The starting design is a 126-residue nanobody directed against a cupin domain-containing protein from Sphingobacterium.

Target sequence: MQTASIFQNVTFQDKKPKMDLLLETNGSKEYRLAFAEGQYLKEHKTAASIIVEIVEGNIDFGVNGSKISLTKGMLVTLEPNVPHDLFAITQSIVRLSIHKKD

Starting nanobody: QVQLQESGGGLVQAGGSLRLSCAASGNIDRFRGMGWYRQAPGKERELVASINFKGSTYYADSVKGRFTISRDNAKNTVYLQMNSLKPEDTAVYYCAASHSGKPSSGGLREDDVDYWGQGTQVTVSS

Structure prediction before any mutation:
Amino acid sequence: MQTASIFQNVTFQDKKPKMDLLLETNGSKEYRLAFAEGQYLKEHKTAASIIVEIVEGNIDFGVNGSKISLTKGMLVTLEPNVPHDLFAITQSIVRLSIHKKD
Amino acid sequence: QVQLQESGGGLVQAGGSLRLSCAASGNIDRFRGMGWYRQAPGKERELVASINFKGSTYYADSVKGRFTISRDNAKNTVYLQMNSLKPEDTAVYYCAASHSGKPSSGGLREDDVDYWGQGTQVTVSS
Repeated sequence: MQTASIFQNVTFQDKKPKMDLLLETNGSKEYRLAFAEGQYLKEHKTAASIIVEIVEGNIDFGVNGSKISLTKGMLVTLEPNVPHDLFAITQSIVRLSIHKKD
Repeated sequence: QVQLQESGGGLVQAGGSLRLSCAASGNIDRFRGMGWYRQAPGKERELVASINFKGSTYYADSVKGRFTISRDNAKNTVYLQMNSLKPEDTAVYYCAASHSGKPSSGGLREDDVDYWGQGTQVTVSS
């Protein structure tokens, strides 16, 4: 049994949100992204399905030329290879689940 | 795909005024930091003024009280009002935009700039 805390040992960095691996199983990798206010994670895509959860704060989530404001407790799922970006309206903690390919 | 186009530069006598405009292609709501840099011949490019998505502004000490930055989201435009111009203000002025909007006492940092305009010349004669 593995355990991790999304709130313990949170640190922030200057340029990019701080990305930390919290847990890894045979089926997924579970990351924390710590955004200082005003940080931007530029457009990218992942070759796997992902789930993005807003644990704290407020994120502008950009996808397909649109943006959606996400707040605490909101989740978004993306299919593989869908471009997206994130902007932290306030200091935010985001959980990122990346599914492993079977 | 993103273009920044400056206008409003030119020749002006010392003590005069100019208003620079920077029109952005697309919606400037995605630019959370915008500002103006300038570069005189033989000098390093320096930040003149910036404004972030919350309306927080920064001014270089050399322009405080004389320059005012503003943005008009309806026109997709950021402005620099330059009053009481001095020969030392002579430079090429560049519009700068960033997707990031980090709070900073030093304004929009150069390494956070994602897009640059082509520049507009401002010449202040004595």

All structures and outcomes here are computed; no affinity has been measured. Residues are numbered sequentially along each chain rather than by an antibody convention.

All three binding loops meet the target. In CDR1, Arg30 and Arg32 form salt bridges with target Asp85 and Asp60. In CDR2, Phe53 rests against target Phe87 and Ile89, while Lys54 pairs with target Glu37. CDR3 runs past target Tyr40 and Gly38 to a loop bearing Asp14 and Lys15. Each mutant is made from, and compared with, the best nanobody so far, called the parent.

Gly101→Ala, in CDR3, is predicted to improve binding. The backbone hydrogen bond to target Gly38 survives, and the added methyl group lies against target Phe87. This small nonpolar contact probably explains the gain, and the mutant becomes the parent.

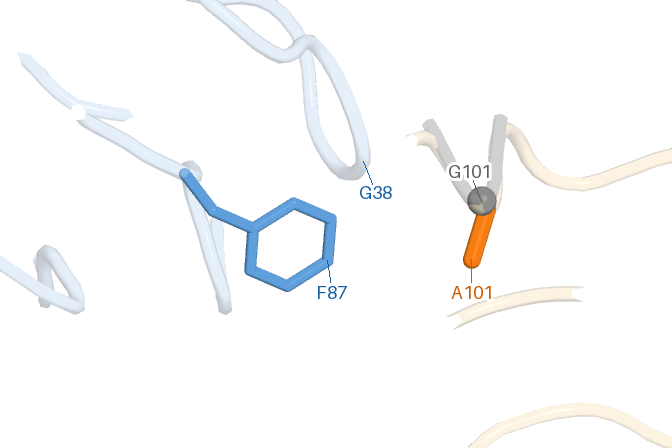
Gly101→Ala beside target Gly38 and Phe87, with the old side chain gray, the new one orange and target residues blue. The close-ups each come from a single predicted structure, whose polar contacts are dashed; the description keeps to bonds found in a majority of the models.

Arg30→Ser, in CDR1, ranks far lower. Serine is too short and lacks the charge to replace the salt bridge with target Asp85, and no reliable binding arrangement emerges.

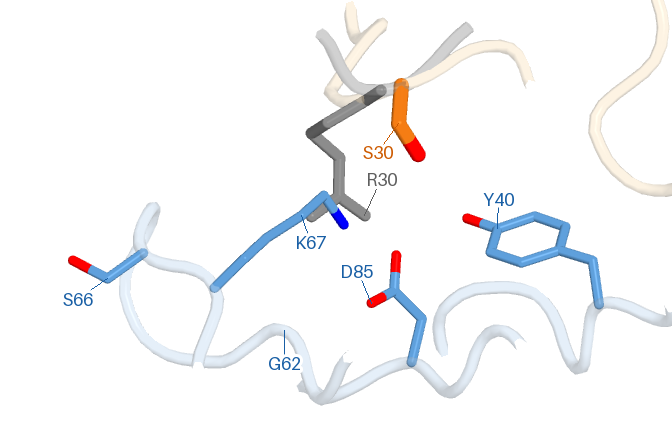
Arg30→Ser with target Lys67 and Asp85.

Arg109→Tyr, in CDR3, is computed to be strongly unfavorable. Arginine pairs with target Asp14, though it also lies near the positive Lys15. The neutral tyrosine leaves the complex poorly defined, suggesting that the attraction outweighs the repulsion.

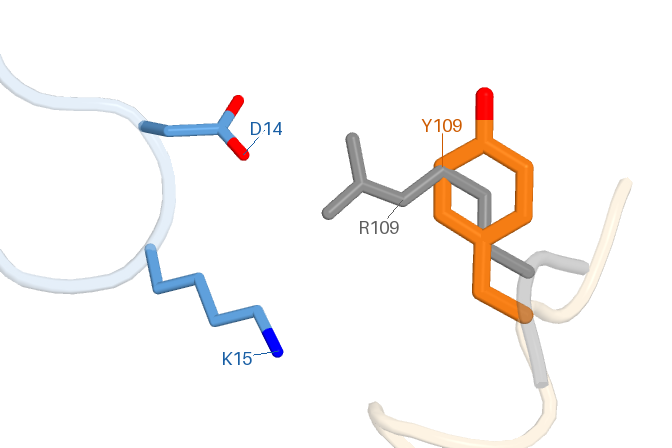
Arg109→Tyr with target Asp14 and Lys15.

For Asp29→Tyr, in CDR1, the predicted effect is large and negative. Aspartate only grazes target Lys67, yet the mutant has no dependable placement. So faint a contact does not readily explain the loss.

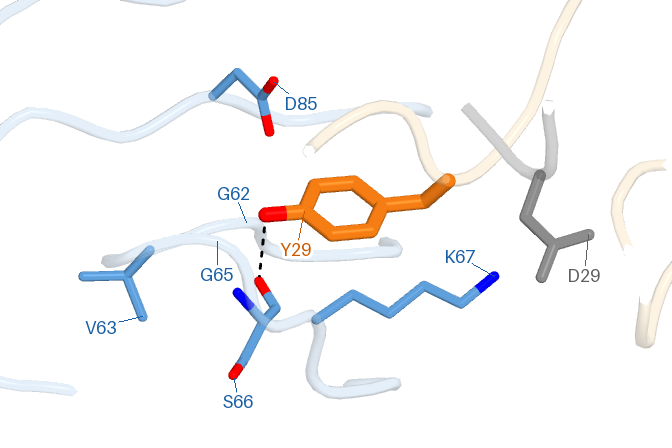
Asp29→Tyr with target Ser66, Lys67 and Asp85.

Gly107→Arg, in CDR3, ranks lower. Neither residue makes steady contact with the target, but Ala101 leaves target Phe87, and Lys102 loses both a hydrogen bond and a salt bridge to target Asp14. Glycine may permit a loop shape that arginine disturbs.

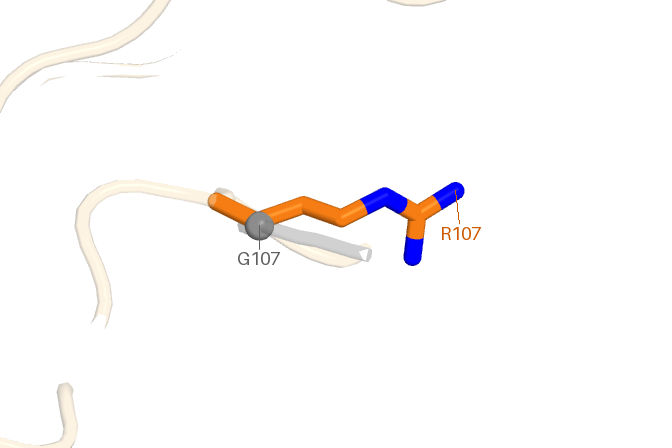
Gly107→Arg, with no target residue near enough to draw.

Lys54→Arg, in CDR2, is predicted to impair binding severely. Lysine forms a salt bridge with target Glu37; arginine has the same charge, yet gives no convincing complex. The contacts leave the cause unclear.

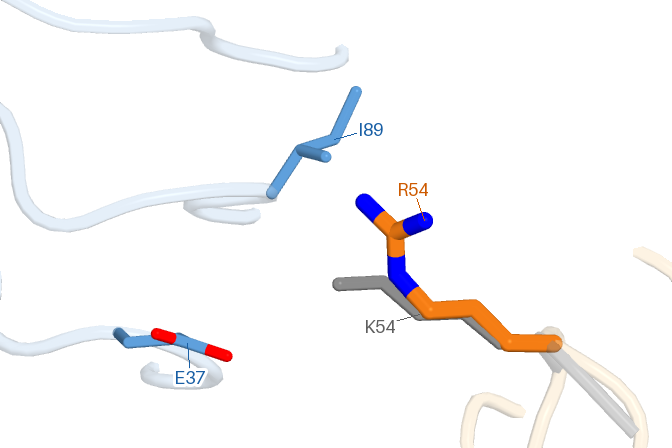
Lys54→Arg, laid onto the parent's pose, with target Glu37 and Ile89.

Arg32→Val, in CDR1, is computed to be highly unfavorable. Arginine both pairs with target Asp60 and lies against Phe87, despite the nearby positive charge of Lys67. The short valine instead touches target Gly38 as the nanobody shifts. Asp29 gains a salt bridge to target Lys67, but Ala101 loses its contacts with target Gly38 and Phe87, so Arg32 appears to help position the whole interface.

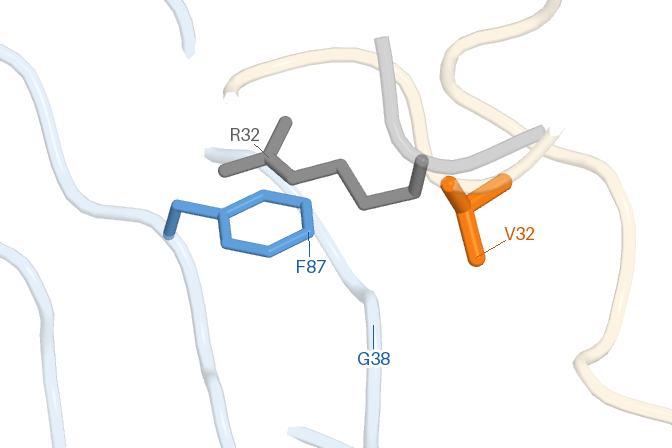
Arg32→Val with target Gly38 and Phe87, the parent laid onto the new pose.

The combination Arg30→Ser/Arg32→Tyr/Phe53→Tyr/Asp111→Val ranks far below the parent. Tyr32 hydrogen-bonds to target Asp60 and Lys67, Tyr53 to the backbone of target Ile89, and both touch target Phe87. Val111, in CDR3, keeps a backbone hydrogen bond to target Lys15. However, the salt bridges to target Asp85, Asp60 and Lys15 made by the replaced residues disappear. Neutral contacts seem poor compensation, though the blame cannot be apportioned.

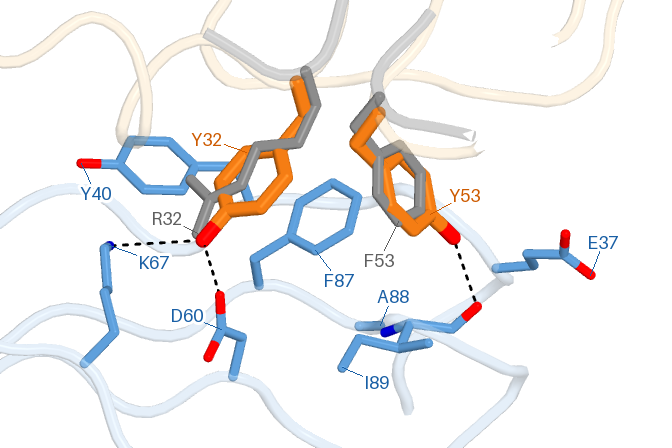
Arg32→Tyr and Phe53→Tyr with target Asp60, Lys67, Phe87 and Ile89.

His99→Gln, in CDR3, has a strongly negative predicted effect. Glutamine still touches target Tyr40, but the nanobody moves: Arg32 abandons target Asp60 and Phe87, and Arg30 takes over the pairing with Asp60. The histidine ring may seat against the tyrosine in a way that a flexible amide cannot.

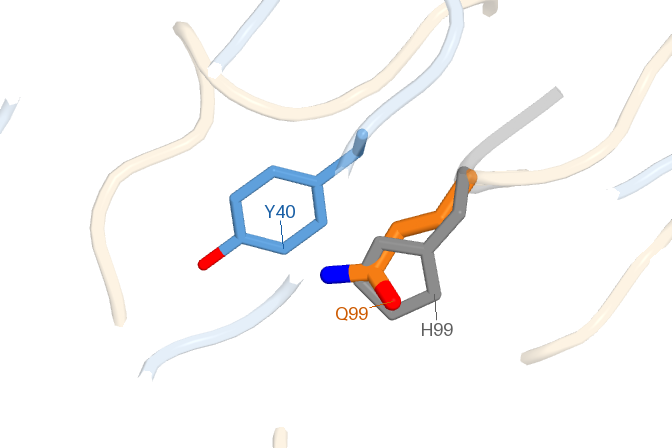
His99→Gln with target Tyr40, the parent laid onto the new pose.

Phe53→His, in CDR2, is predicted to impair binding greatly. Phenylalanine lies against target Phe87, whereas the histidine mutant cannot be placed with confidence. A smaller, more polar ring is probably a poor partner for this hydrophobic surface.

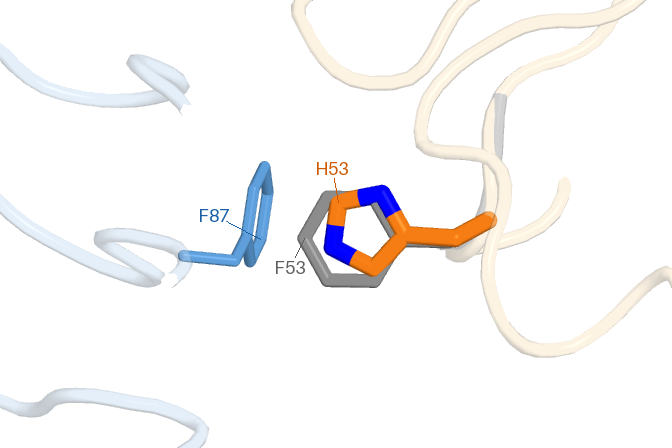
Phe53→His, laid onto the parent's pose, with target Phe87.

Arg32→Tyr on its own ranks much lower. Tyrosine retains the packing against target Phe87 and hydrogen-bonds to Asp60. That neutral bond apparently cannot replace the salt bridge.

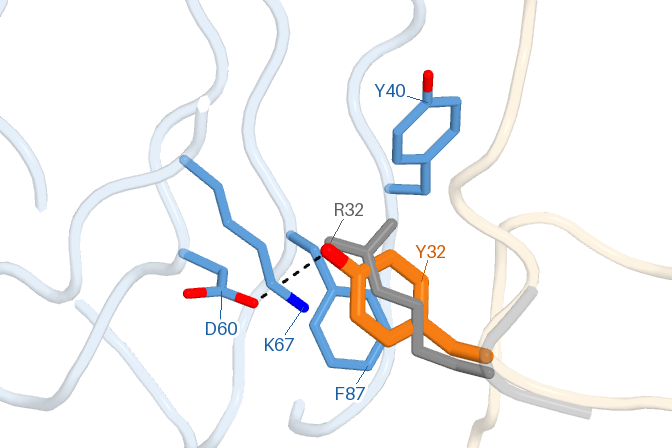
Arg32→Tyr with target Tyr40, Asp60, Lys67 and Phe87.

Arg32→Lys is computed to be very unfavorable. The positive charge remains, but the complex becomes uncertain. Charge alone therefore seems insufficient: arginine's longer reach and flat guanidinium group may let it engage target Asp60 and Phe87 together.

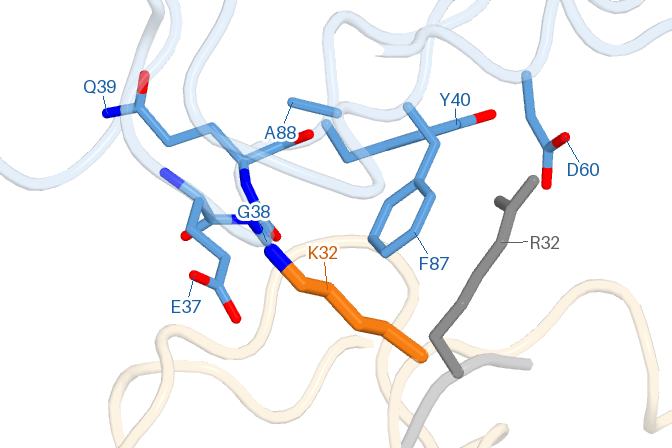
Arg32→Lys, laid onto the parent's pose, with target Tyr40, Asp60 and Phe87.

Lys102→Arg, in CDR3, is computed to be favorable. Arginine preserves the salt bridge and the hydrogen bond to the backbone of target Asp14, and adds packing against Asp14, Lys15 and Gln39. Several close approaches between like charges ease, although Asp112 loses its salt bridge to target Lys15. The broader contact plausibly accounts for the gain, and this mutant, carrying Ala101 and Arg102, becomes the parent.

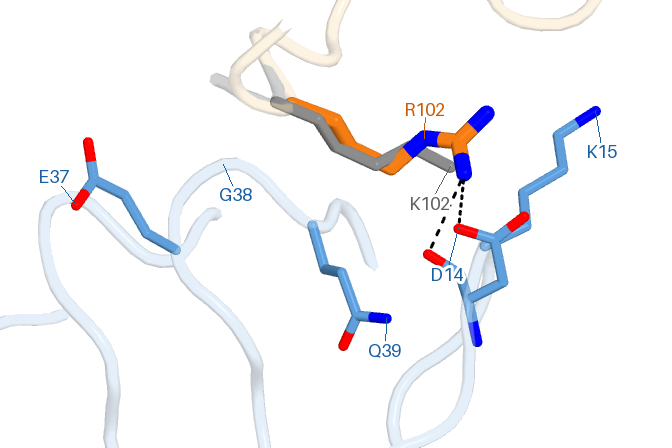
Lys102→Arg with target Asp14, Lys15 and Gln39.

In this background, Arg32→Tyr ranks lower. The nanobody shifts, and tyrosine touches target Gly38 instead of Asp60 and Phe87. Ala101 and Arg102 lose their hydrogen bonds to the target backbone, again suggesting that Arg32 helps keep CDR3 in register.

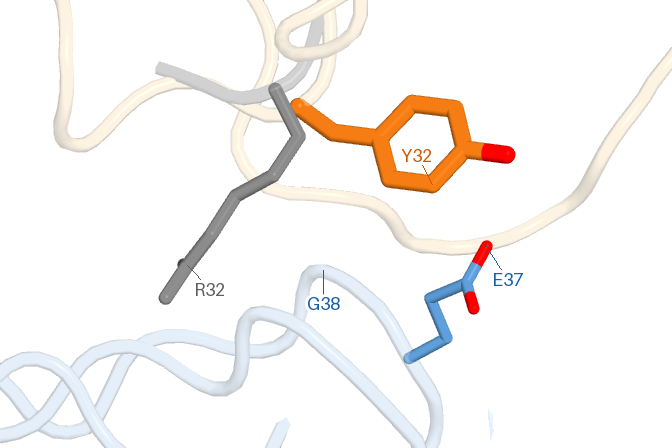
Arg32→Tyr with target Glu37 and Gly38, the parent laid onto the new pose.

For Phe53→Thr/Ser100→Tyr/Arg102→Ile/Asp112→Gly, the predicted effect is sharply negative. The substitutions remove the ring that meets target Phe87 and the arginine that holds target Asp14. They also add bulk where Ser100 skims target Gly38, Tyr40 and Phe87, and delete an aspartate only marginally touching target Lys15. No trustworthy pose results, and no single cause can be isolated.

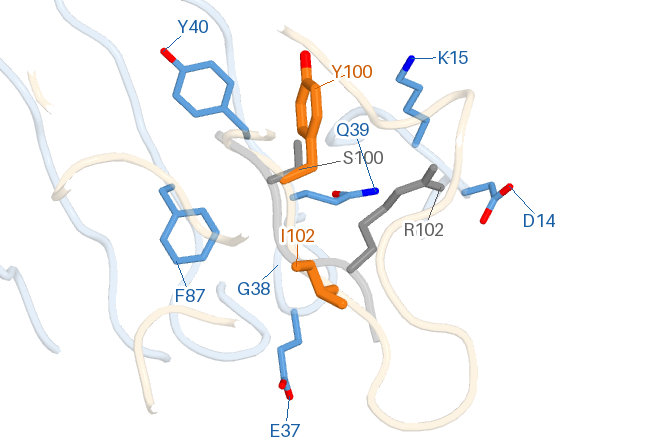
Ser100→Tyr and Arg102→Ile, laid onto the parent's pose, with target Asp14, Lys15, Gly38, Tyr40 and Phe87.

Lys54→Arg/Pro103→Ala/Ser104→Pro/Ser105→Asp is predicted to improve binding. In this parent, Lys54 has only glancing contact with the target; Arg54 forms a salt bridge with target Glu37 and a hydrogen bond to the backbone of Ile89. In CDR3, Ala103 gives up proline's contact with target Glu37, while positions 104 and 105 make no steady contact before or after. Since Lys54→Arg alone was computed to be strongly unfavorable in an earlier parent, the surrounding sequence seems to matter, and no one substitution can take the credit. All four pass into the new parent.

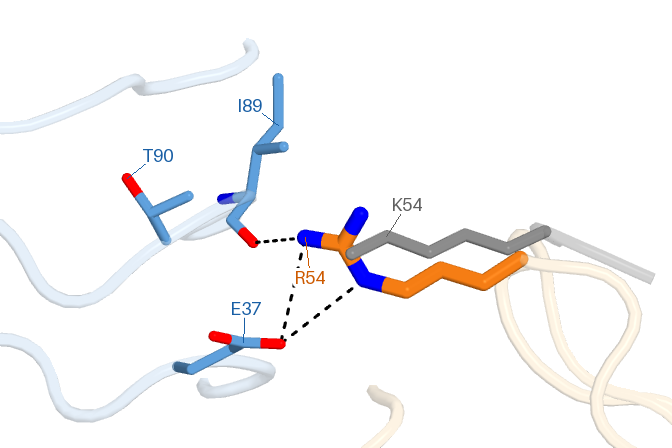
Lys54→Arg with target Glu37, Ile89 and Thr90.

Arg30→Ser, made in this parent, ranks lower. Serine merely brushes target Lys67, and the salt bridge to Asp85 is gone. The penalty is smaller than before, but that ion pair still appears to count.

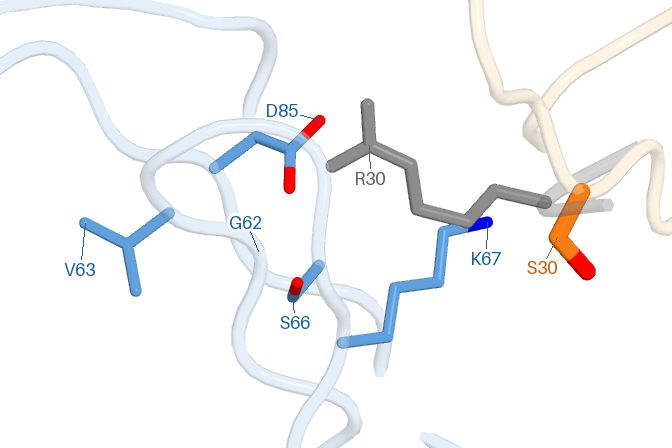
Arg30→Ser with target Ser66, Lys67 and Asp85.

Arg32→Glu is predicted to impair binding heavily. It puts a negative charge where arginine paired with target Asp60, and no well-defined complex is found. Any attraction to target Lys67 apparently fails to compensate.

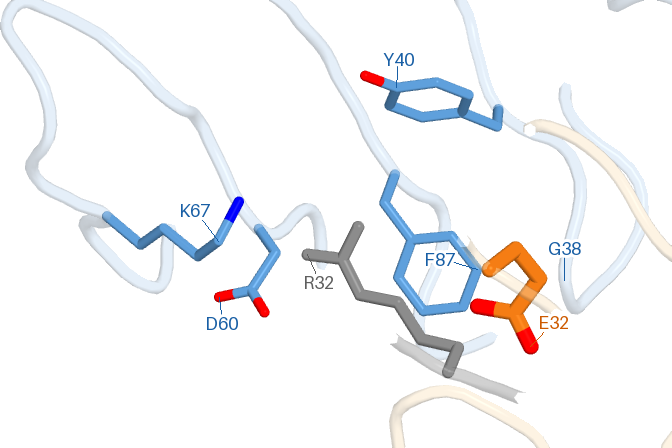
Arg32→Glu with target Asp60, Lys67 and Phe87.

The best design overall carries Lys54→Arg/Gly101→Ala/Lys102→Arg/Pro103→Ala/Ser104→Pro/Ser105→Asp. It ranks far higher than the starting nanobody, and its interface is predicted with confidence.

Final nanobody: QVQLQESGGGLVQAGGSLRLSCAASGNIDRFRGMGWYRQAPGKERELVASINFRGSTYYADSVKGRFTISRDNAKNTVYLQMNSLKPEDTAVYYCAASHSARAPDGGLREDDVDYWGQGTQVTVSS

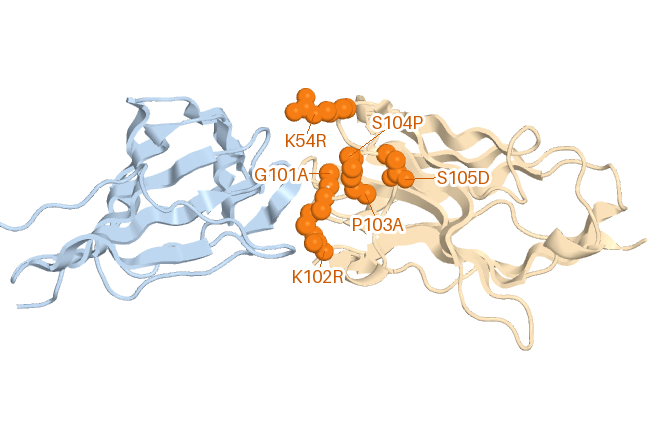
The whole final complex, with the target pale blue, the nanobody pale orange and side chains that differ from the start as orange spheres.

The predictions favor a binder that meets this target's acidic residues with arginines: Arg30 at Asp85, Arg32 at Asp60, and Arg102 and Arg109 at Asp14. Arg54 engages target Glu37, but is favored only in the later background, together with the changes at binder positions 103 to 105. The aromatic patch is best served by Phe53, a small nonpolar Ala101 and the Arg32 side chain against target Phe87, with the His99 ring against target Tyr40. Backbone hydrogen bonds from Ala101 to target Gly38 and from Asp111 to target Lys15 complete the interface.

The same predictions argue against removing these arginines, above all Arg32, for which even lysine ranks far lower. They also disfavor a more polar ring in place of Phe53, an amide in place of His99, and bulky replacements for Asp29 or Gly107, however little those two residues touch the target.